# Reading an antibody interface with the phage 186 TUM protein

A tryptophan on a helix of the target is the landmark of this site, and both chains of the starting antibody Fv rest against it. The target is the SOS operon TUM protein of Escherichia phage 186.

Target sequence: MDRELNEHVMIERVEMIARLTAEGTCQERDREIALNLIAEIARGNLMKNNNFSVVFSAPPVGETFAKEGKVKVNITLDKDQKIGQPVIDAFQCELTKRIQSVFPSTRVTVKKGSMTGVELMGFDKDSDREALDSILQEVWEDESWR

Starting design: VH: QVQLQESGPGLVKPSETLSLTCTVSGFSVSKKRLHWVRQAPGKGLEWLGVIYTPDFAFYNTPFTSRLTISVDTSKNQFSLKLSSVTAADTAVYYCARMGGTYFDHWGQGTLVTVSS VL: EIVLTQSPDFQSVTPKEKVTITCRASQSVNKRLHWYQQKPDQSPKLLIKHASERVSGIPSRFSGSGSGTDFTLTINSLEAEDAATYYCQQHSFFMTTFGQGTKLEIK

All structures and binding effects here come from computation, not measurement. Numbering is sequential along each chain. Binder residues are marked heavy or light, and unmarked residues belong to the target.

At the start, heavy F56 and light H91 and F94 surround that tryptophan, W140, while heavy CDR2 pairs its backbone with K82 and G84. Each step changes the parent, the best design so far.

## Step 1: heavy F56L + heavy G100H

Heavy F56 lies against I83, V87, W140 and R146, and heavy G100 grazes E141. Judged against the parent, the pair confers no real change in predicted binding, and is not kept. The leucine only brushes K82 and R146, the histidine finds no steady partner, and the binder shifts. New hydrogen bonds from light N30 may offset the lost backbone pairing.

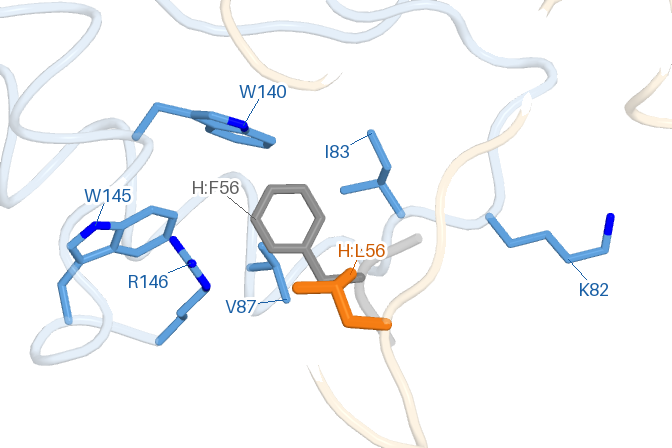
Heavy F56L near I83, V87 and W140, with the old side chain gray, the new orange and target residues blue. The close-ups each come from a single predicted structure, whose polar contacts are dashed; a bond that most other predictions lack is treated as absent in the text.

## Step 2: heavy R33E

Heavy R33 rests on E141. Following this charge reversal, the modelled complex is about equally stable, so the parent stays. The glutamate forms a salt bridge with R146, apparently trading one partner for another.

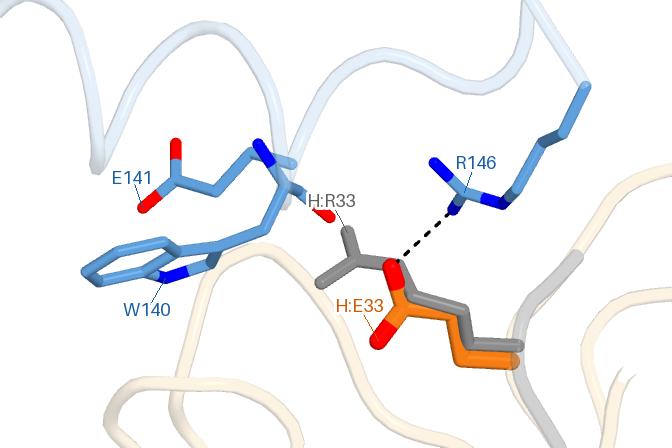
Heavy R33E beside W140, E141 and R146.

## Step 3: heavy K31G + light M95Y

Heavy K31 grazes E143, and light M95 has no steady contact. Here is the call: predicted binding is up, and both changes carry forward. The tyrosine meets N51, F52 and T116 and hydrogen-bonds to T116, while the glycine skims E143 and R146. The added aromatic surface may help, though neither change is tested alone.

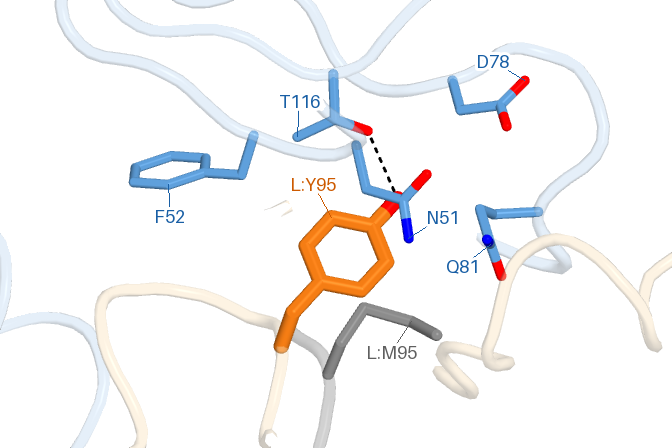
Light M95Y among N51, F52 and T116.

## Step 4: heavy G100H + light F94G

Heavy G100 brushes E141, while light F94 contacts L77, F91, T116 and W140. Following both changes, the complex is predicted to be more stable, and this design becomes the parent. The histidine just reaches E138, and the glycine W140. Local contacts do not explain the gain, but removing the ring may let the binder settle, since heavy K32 and R33 gain salt bridges to E143 and E141.

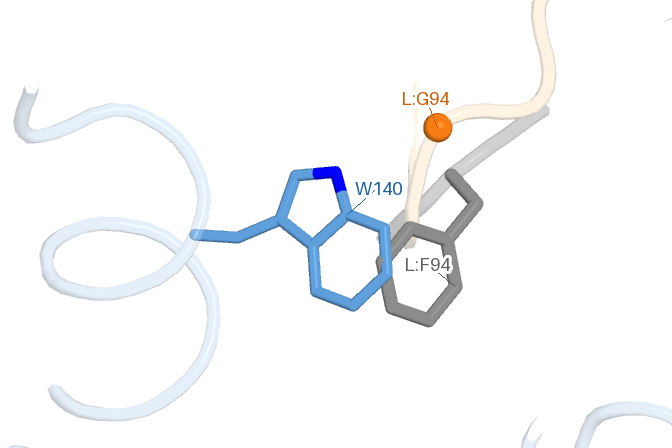
Light F94G beside W140, with the old binder laid onto the new pose.

## Step 5: heavy R33A + heavy D55E

Heavy R33 holds E141 by a salt bridge and a hydrogen bond, and heavy D55 pairs backbones with G84. Against the parent, the pair leaves predicted binding about the same and is set aside. The alanine loses contact, while the glutamate keeps the backbone bond, which needs no particular side chain. The salt bridge seems dispensable here.

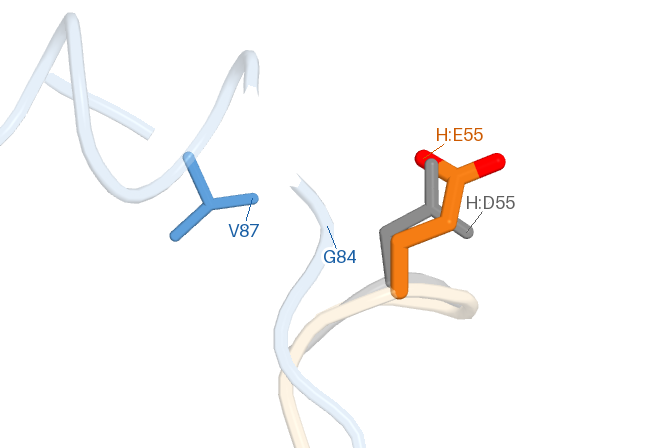
Heavy D55E next to G84 and V87.

## Step 6: heavy F56W + heavy M98N

Heavy F56 touches I83, V87, W140, W145 and R146, and heavy M98 grazes E141. With these changes, the modelled complex is slightly more stable, and both are kept. The tryptophan also reaches L77 and F91, once covered by light F94, and hydrogen-bonds to the backbone of W140. The asparagine bonds to E141. Either fuller packing or polar pairing could supply the small gain.

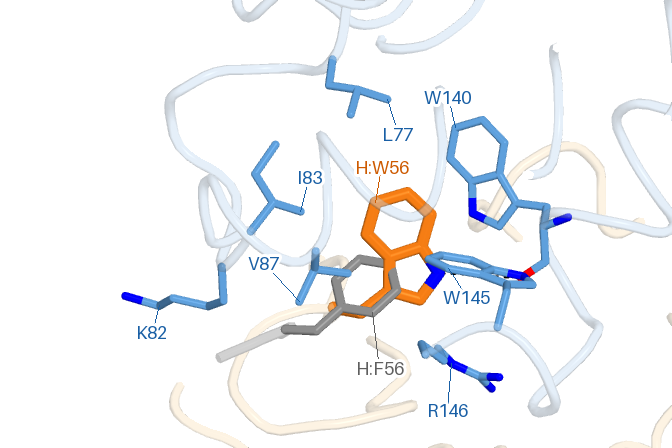
Heavy F56W among L77, I83, V87 and W140.

## Step 7: heavy W56F + light S92Y

Heavy W56 fills the hydrophobic pocket beside W140, and light S92 skims Q137. The call: predicted binding is down, and the parent stands. The tyrosine bonds to D133, but the phenylalanine gives up L77, F91 and the tryptophan's hydrogen bonds, which probably matters more.

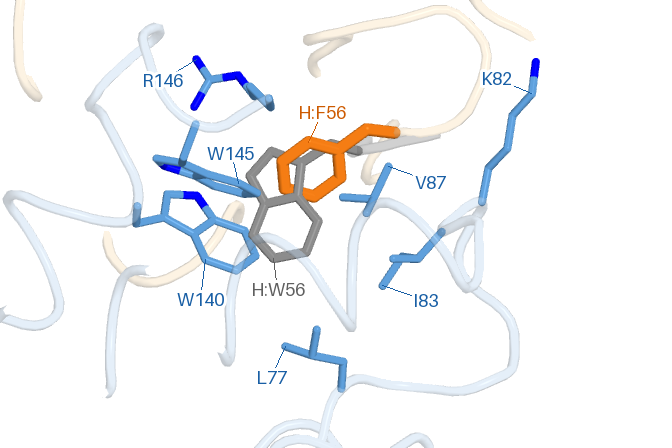
Heavy W56F with L77, K82, I83 and W140.

## Step 8: light F93W

Light F93 sits on L136, Q137 and W140. Judged against the parent, the change confers slightly diminished predicted binding and is dropped. The larger ring adds F52, V54, V118 and D133, but heavy Y52 and N98 lose their hydrogen bonds to E141. Extra contact in one place may cost a better fit elsewhere.

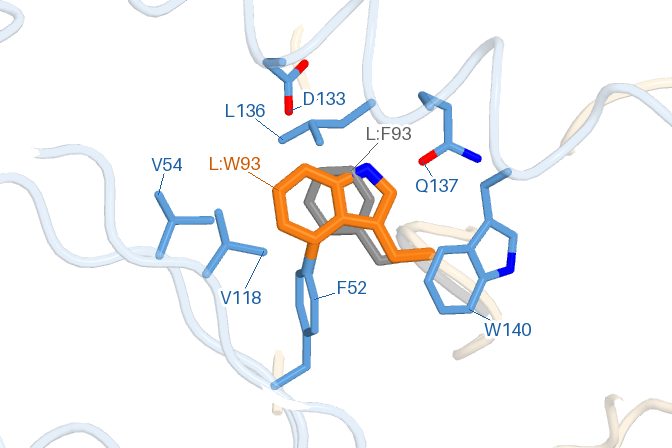
Light F93W among V118, L136, Q137 and W140.

## Step 9: heavy R33S + light F93I

Heavy R33 grips E141, and light F93 covers L136, Q137 and W140. Following the pair, the computed complex is less stable, so neither is kept. The serine has no steady partner, and the isoleucine touches T116, L136 and W140. The binder shifts and heavy W56 leaves L77. Since earlier replacements of heavy R33 are tolerated, the lost ring is the likelier cause.

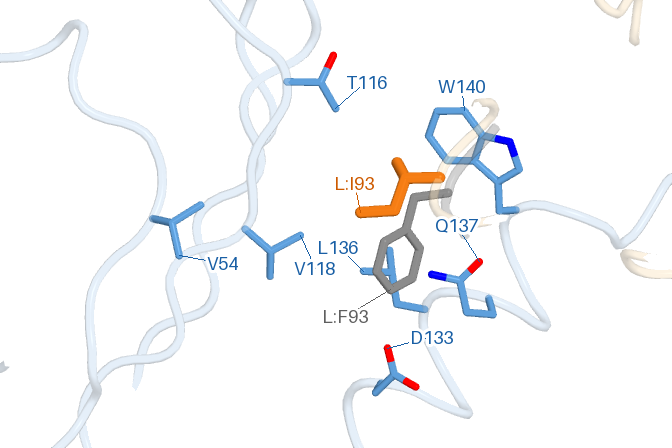
Light F93I near T116, L136 and W140.

## Step 10: heavy W56F + light H91Y

Heavy W56 spans the pocket from L77 to W145, and light H91 hydrogen-bonds to E141. Here the prediction is that binding is down, and the parent remains. The tyrosine preserves the E141 bond, whereas the phenylalanine again falls short of L77 and F91. Suspicion falls on the change shared with step 7, although neither step isolates it.

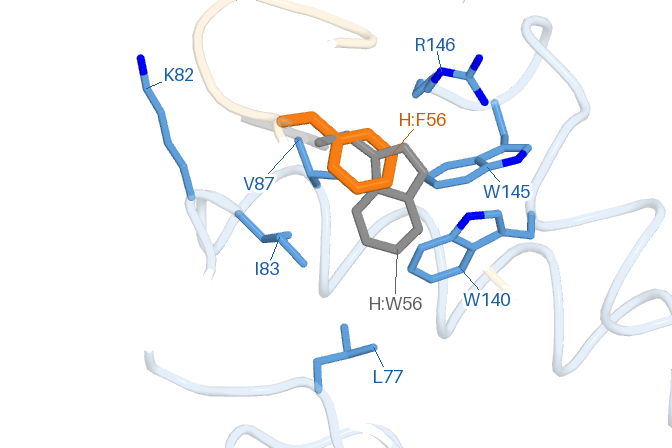
Heavy W56F amid L77, V87, W140 and W145.

## Step 11: heavy F58K

Heavy F58 lies against Q81, I83 and W140. Relative to the parent, lysine confers greatly diminished predicted binding and is rejected. No reliable bound structure emerges, so new contacts cannot be read. Plausibly, the change both removes aromatic packing and forces a charge against nonpolar surface.

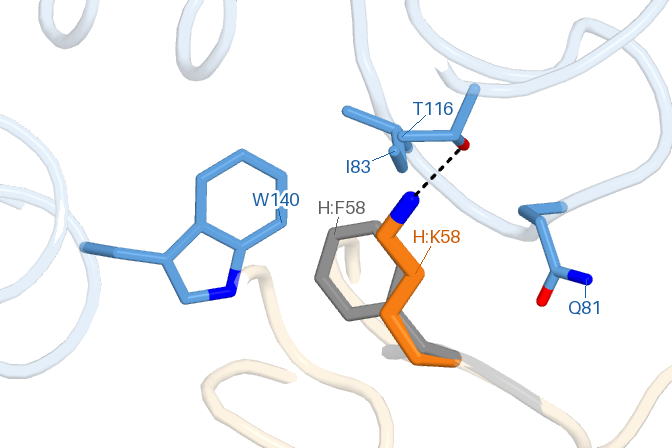
Heavy F58K with Q81, I83, T116 and W140.

## Step 12: heavy T101S + light N30S

Heavy T101 rests on Q137, and light N30 hydrogen-bonds to D133. Following these changes, the modelled complex is more stable, and both serines join the parent. Heavy S101 eases off Q137, light S30 bonds to E130, and the backbone of light H91 gains a bond to Q137. Smaller side chains may seat this helix more comfortably.

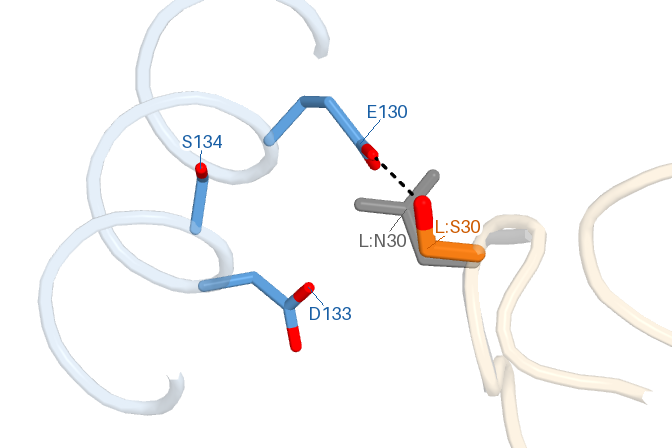
Light N30S beside E130, D133 and S134.

## Step 13: heavy R33K + light S30N

Heavy R33 bonds to the backbone of E141, and light S30 to E130. The call for this pair: predicted binding is slightly down, and neither carries forward. The lysine makes a salt bridge with E141 but lacks the backbone bond, and the asparagine returns to D133. Given the tolerance at heavy 33, the light chain reversal may be responsible.

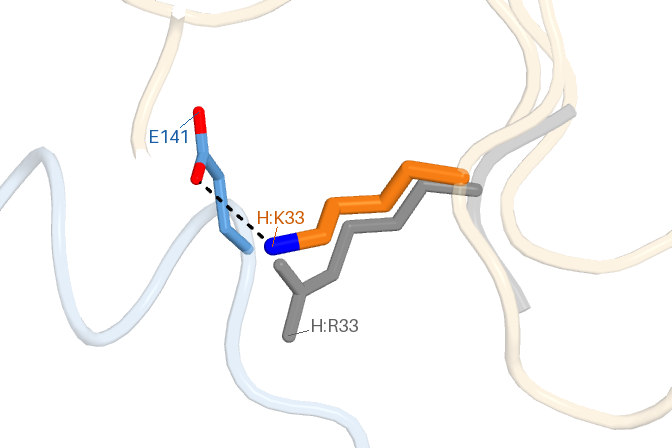
Heavy R33K next to E141.

## Step 14: heavy A57W + heavy Y59Q

Heavy A57 and Y59 both touch K82, and their backbones bond to K82 and Q81 respectively. Compared with the parent, the pair weakens predicted binding and is discarded. Both new residues bond to Q81, but backbone pairing with K82 and G84 disappears. The bulky tryptophan may pry the two loops apart.

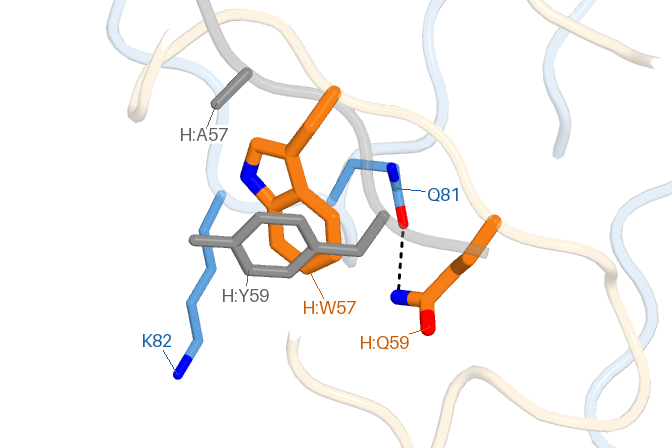
Heavy A57W + heavy Y59Q alongside Q81 and K82.

## Step 15: heavy G31H + heavy A57D

Heavy G31 skims E143 and R146, and heavy A57 pairs with K82. After both changes, the complex is expected to be less stable, so the parent stays. The histidine rests on E143, and the aspartate keeps the alanine's contacts without forming a salt bridge. Hydrogen bonds lost by heavy Y52 and W56 suggest an indirect cost.

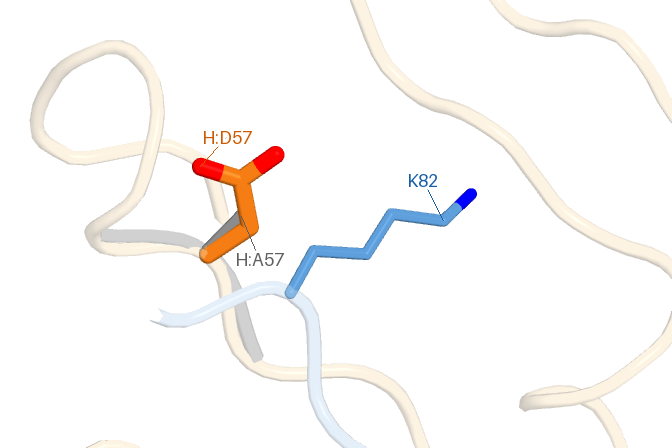
Heavy A57D beside K82.

## Step 16: heavy S101T + light Y95R

Heavy S101 grazes Q137, while light Y95 contacts N51, F52, Q81 and T116. Here is the call: predicted binding is flat, and the parent is retained. The threonine also grazes Q137, and the arginine has no lasting contact. The contacts do not explain this tolerance, which cautions against crediting step 3 to the tyrosine alone.

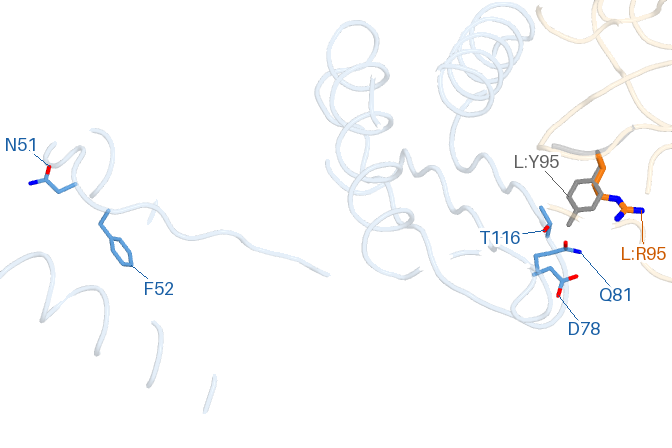
Light Y95R near N51, F52, Q81 and T116.

## Step 17: light H91D

Light H91 bonds to E141 and, through its backbone, to Q137. Judged against the parent, aspartate confers diminished predicted binding and is not adopted. The backbone bond survives, but a negative charge now sits near E141, which also loses heavy Y52. Repulsion is the likely reason.

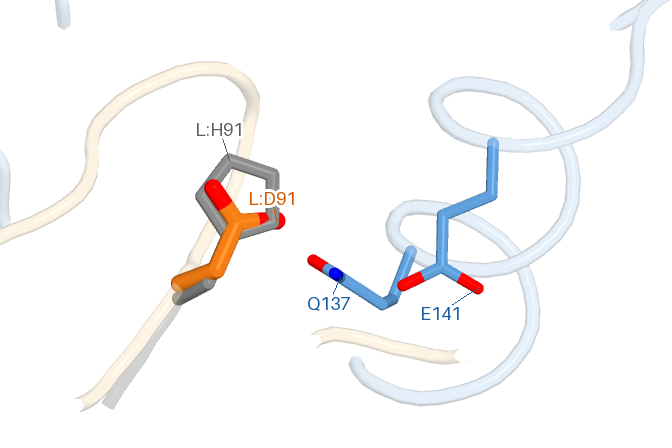
Light H91D with Q137 and E141.

## Step 18: heavy W56L + light Y95L

Heavy W56 occupies the pocket by W140, and light Y95 lies on N51, F52 and T116. Following the pair, the complex is predicted to be far less stable, and the parent holds. The structure is too uncertain to give contacts. Leucine at heavy 56 is tolerated in step 1, where light F94 still covers L77 and F91. Without either ring the pocket may be underfilled, though light Y95L could contribute.

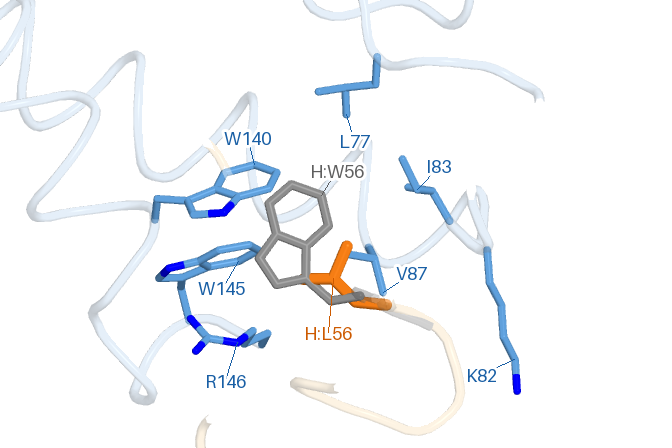
Heavy W56L among L77, I83, V87 and W140.

## Step 19: heavy P54Y

Heavy P54 only brushes K82. The call: predicted binding is slightly up, and the change is kept. The tyrosine also just brushes K82, so contacts do not explain the gain. Replacing proline may relax the loop's backbone.

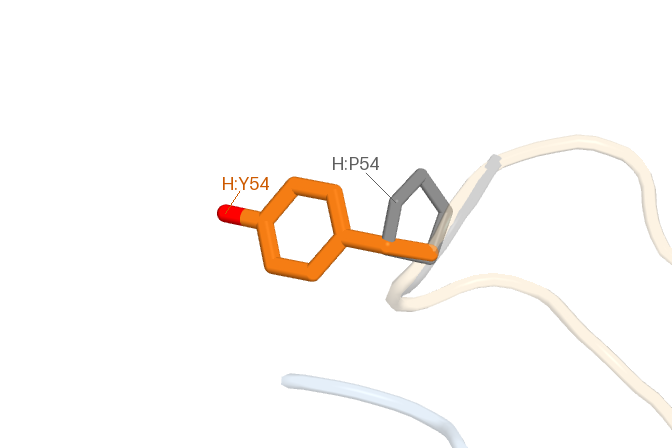
Heavy P54Y, with no target residue close enough to be drawn.

## The resulting design

The design from step 19 is the best overall, with predicted binding far better than at the start. It carries heavy K31G + P54Y + F56W + M98N + G100H + T101S and light N30S + F94G + M95Y.

Final design: VH: QVQLQESGPGLVKPSETLSLTCTVSGFSVSGKRLHWVRQAPGKGLEWLGVIYTYDWAFYNTPFTSRLTISVDTSKNQFSLKLSSVTAADTAVYYCARNGHSYFDHWGQGTLVTVSS VL: EIVLTQSPDFQSVTPKEKVTITCRASQSVSKRLHWYQQKPDQSPKLLIKHASERVSGIPSRFSGSGSGTDFTLTINSLEAEDAATYYCQQHSFGYTTFGQGTKLEIK

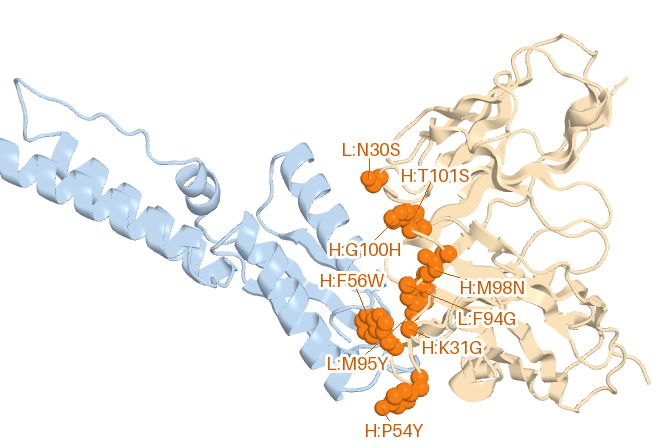
The whole final complex, with the target pale blue, the binder pale orange and side chains that differ from the start as orange spheres.

## What this target wants from a binder

The predictions favor aromatic side chains around W140: tryptophan at heavy 56 to reach L77 and F91, and phenylalanine at heavy 58 and light 93. They also favor backbone pairing of heavy 55 to 59 with the loop from Q81 to G84, with a small alanine at heavy 57.

Along the acidic helix, the favored design offers E141 hydrogen bonds from heavy Y52, heavy N98 and light H91. Small residues at heavy 31 and 101 and light 30 and 94 accompany predicted gains, always as parts of paired changes. Heavy 33 and light 95 appear more forgiving than their contacts suggest.

The predictions argue against lysine at heavy 58, an acid at light 91, and a larger or nonaromatic residue at light 93. With less certainty, since the changes come in pairs, they disfavor bulk or charge at heavy 57, and shrinking heavy 56 once the ring at light 94 is gone.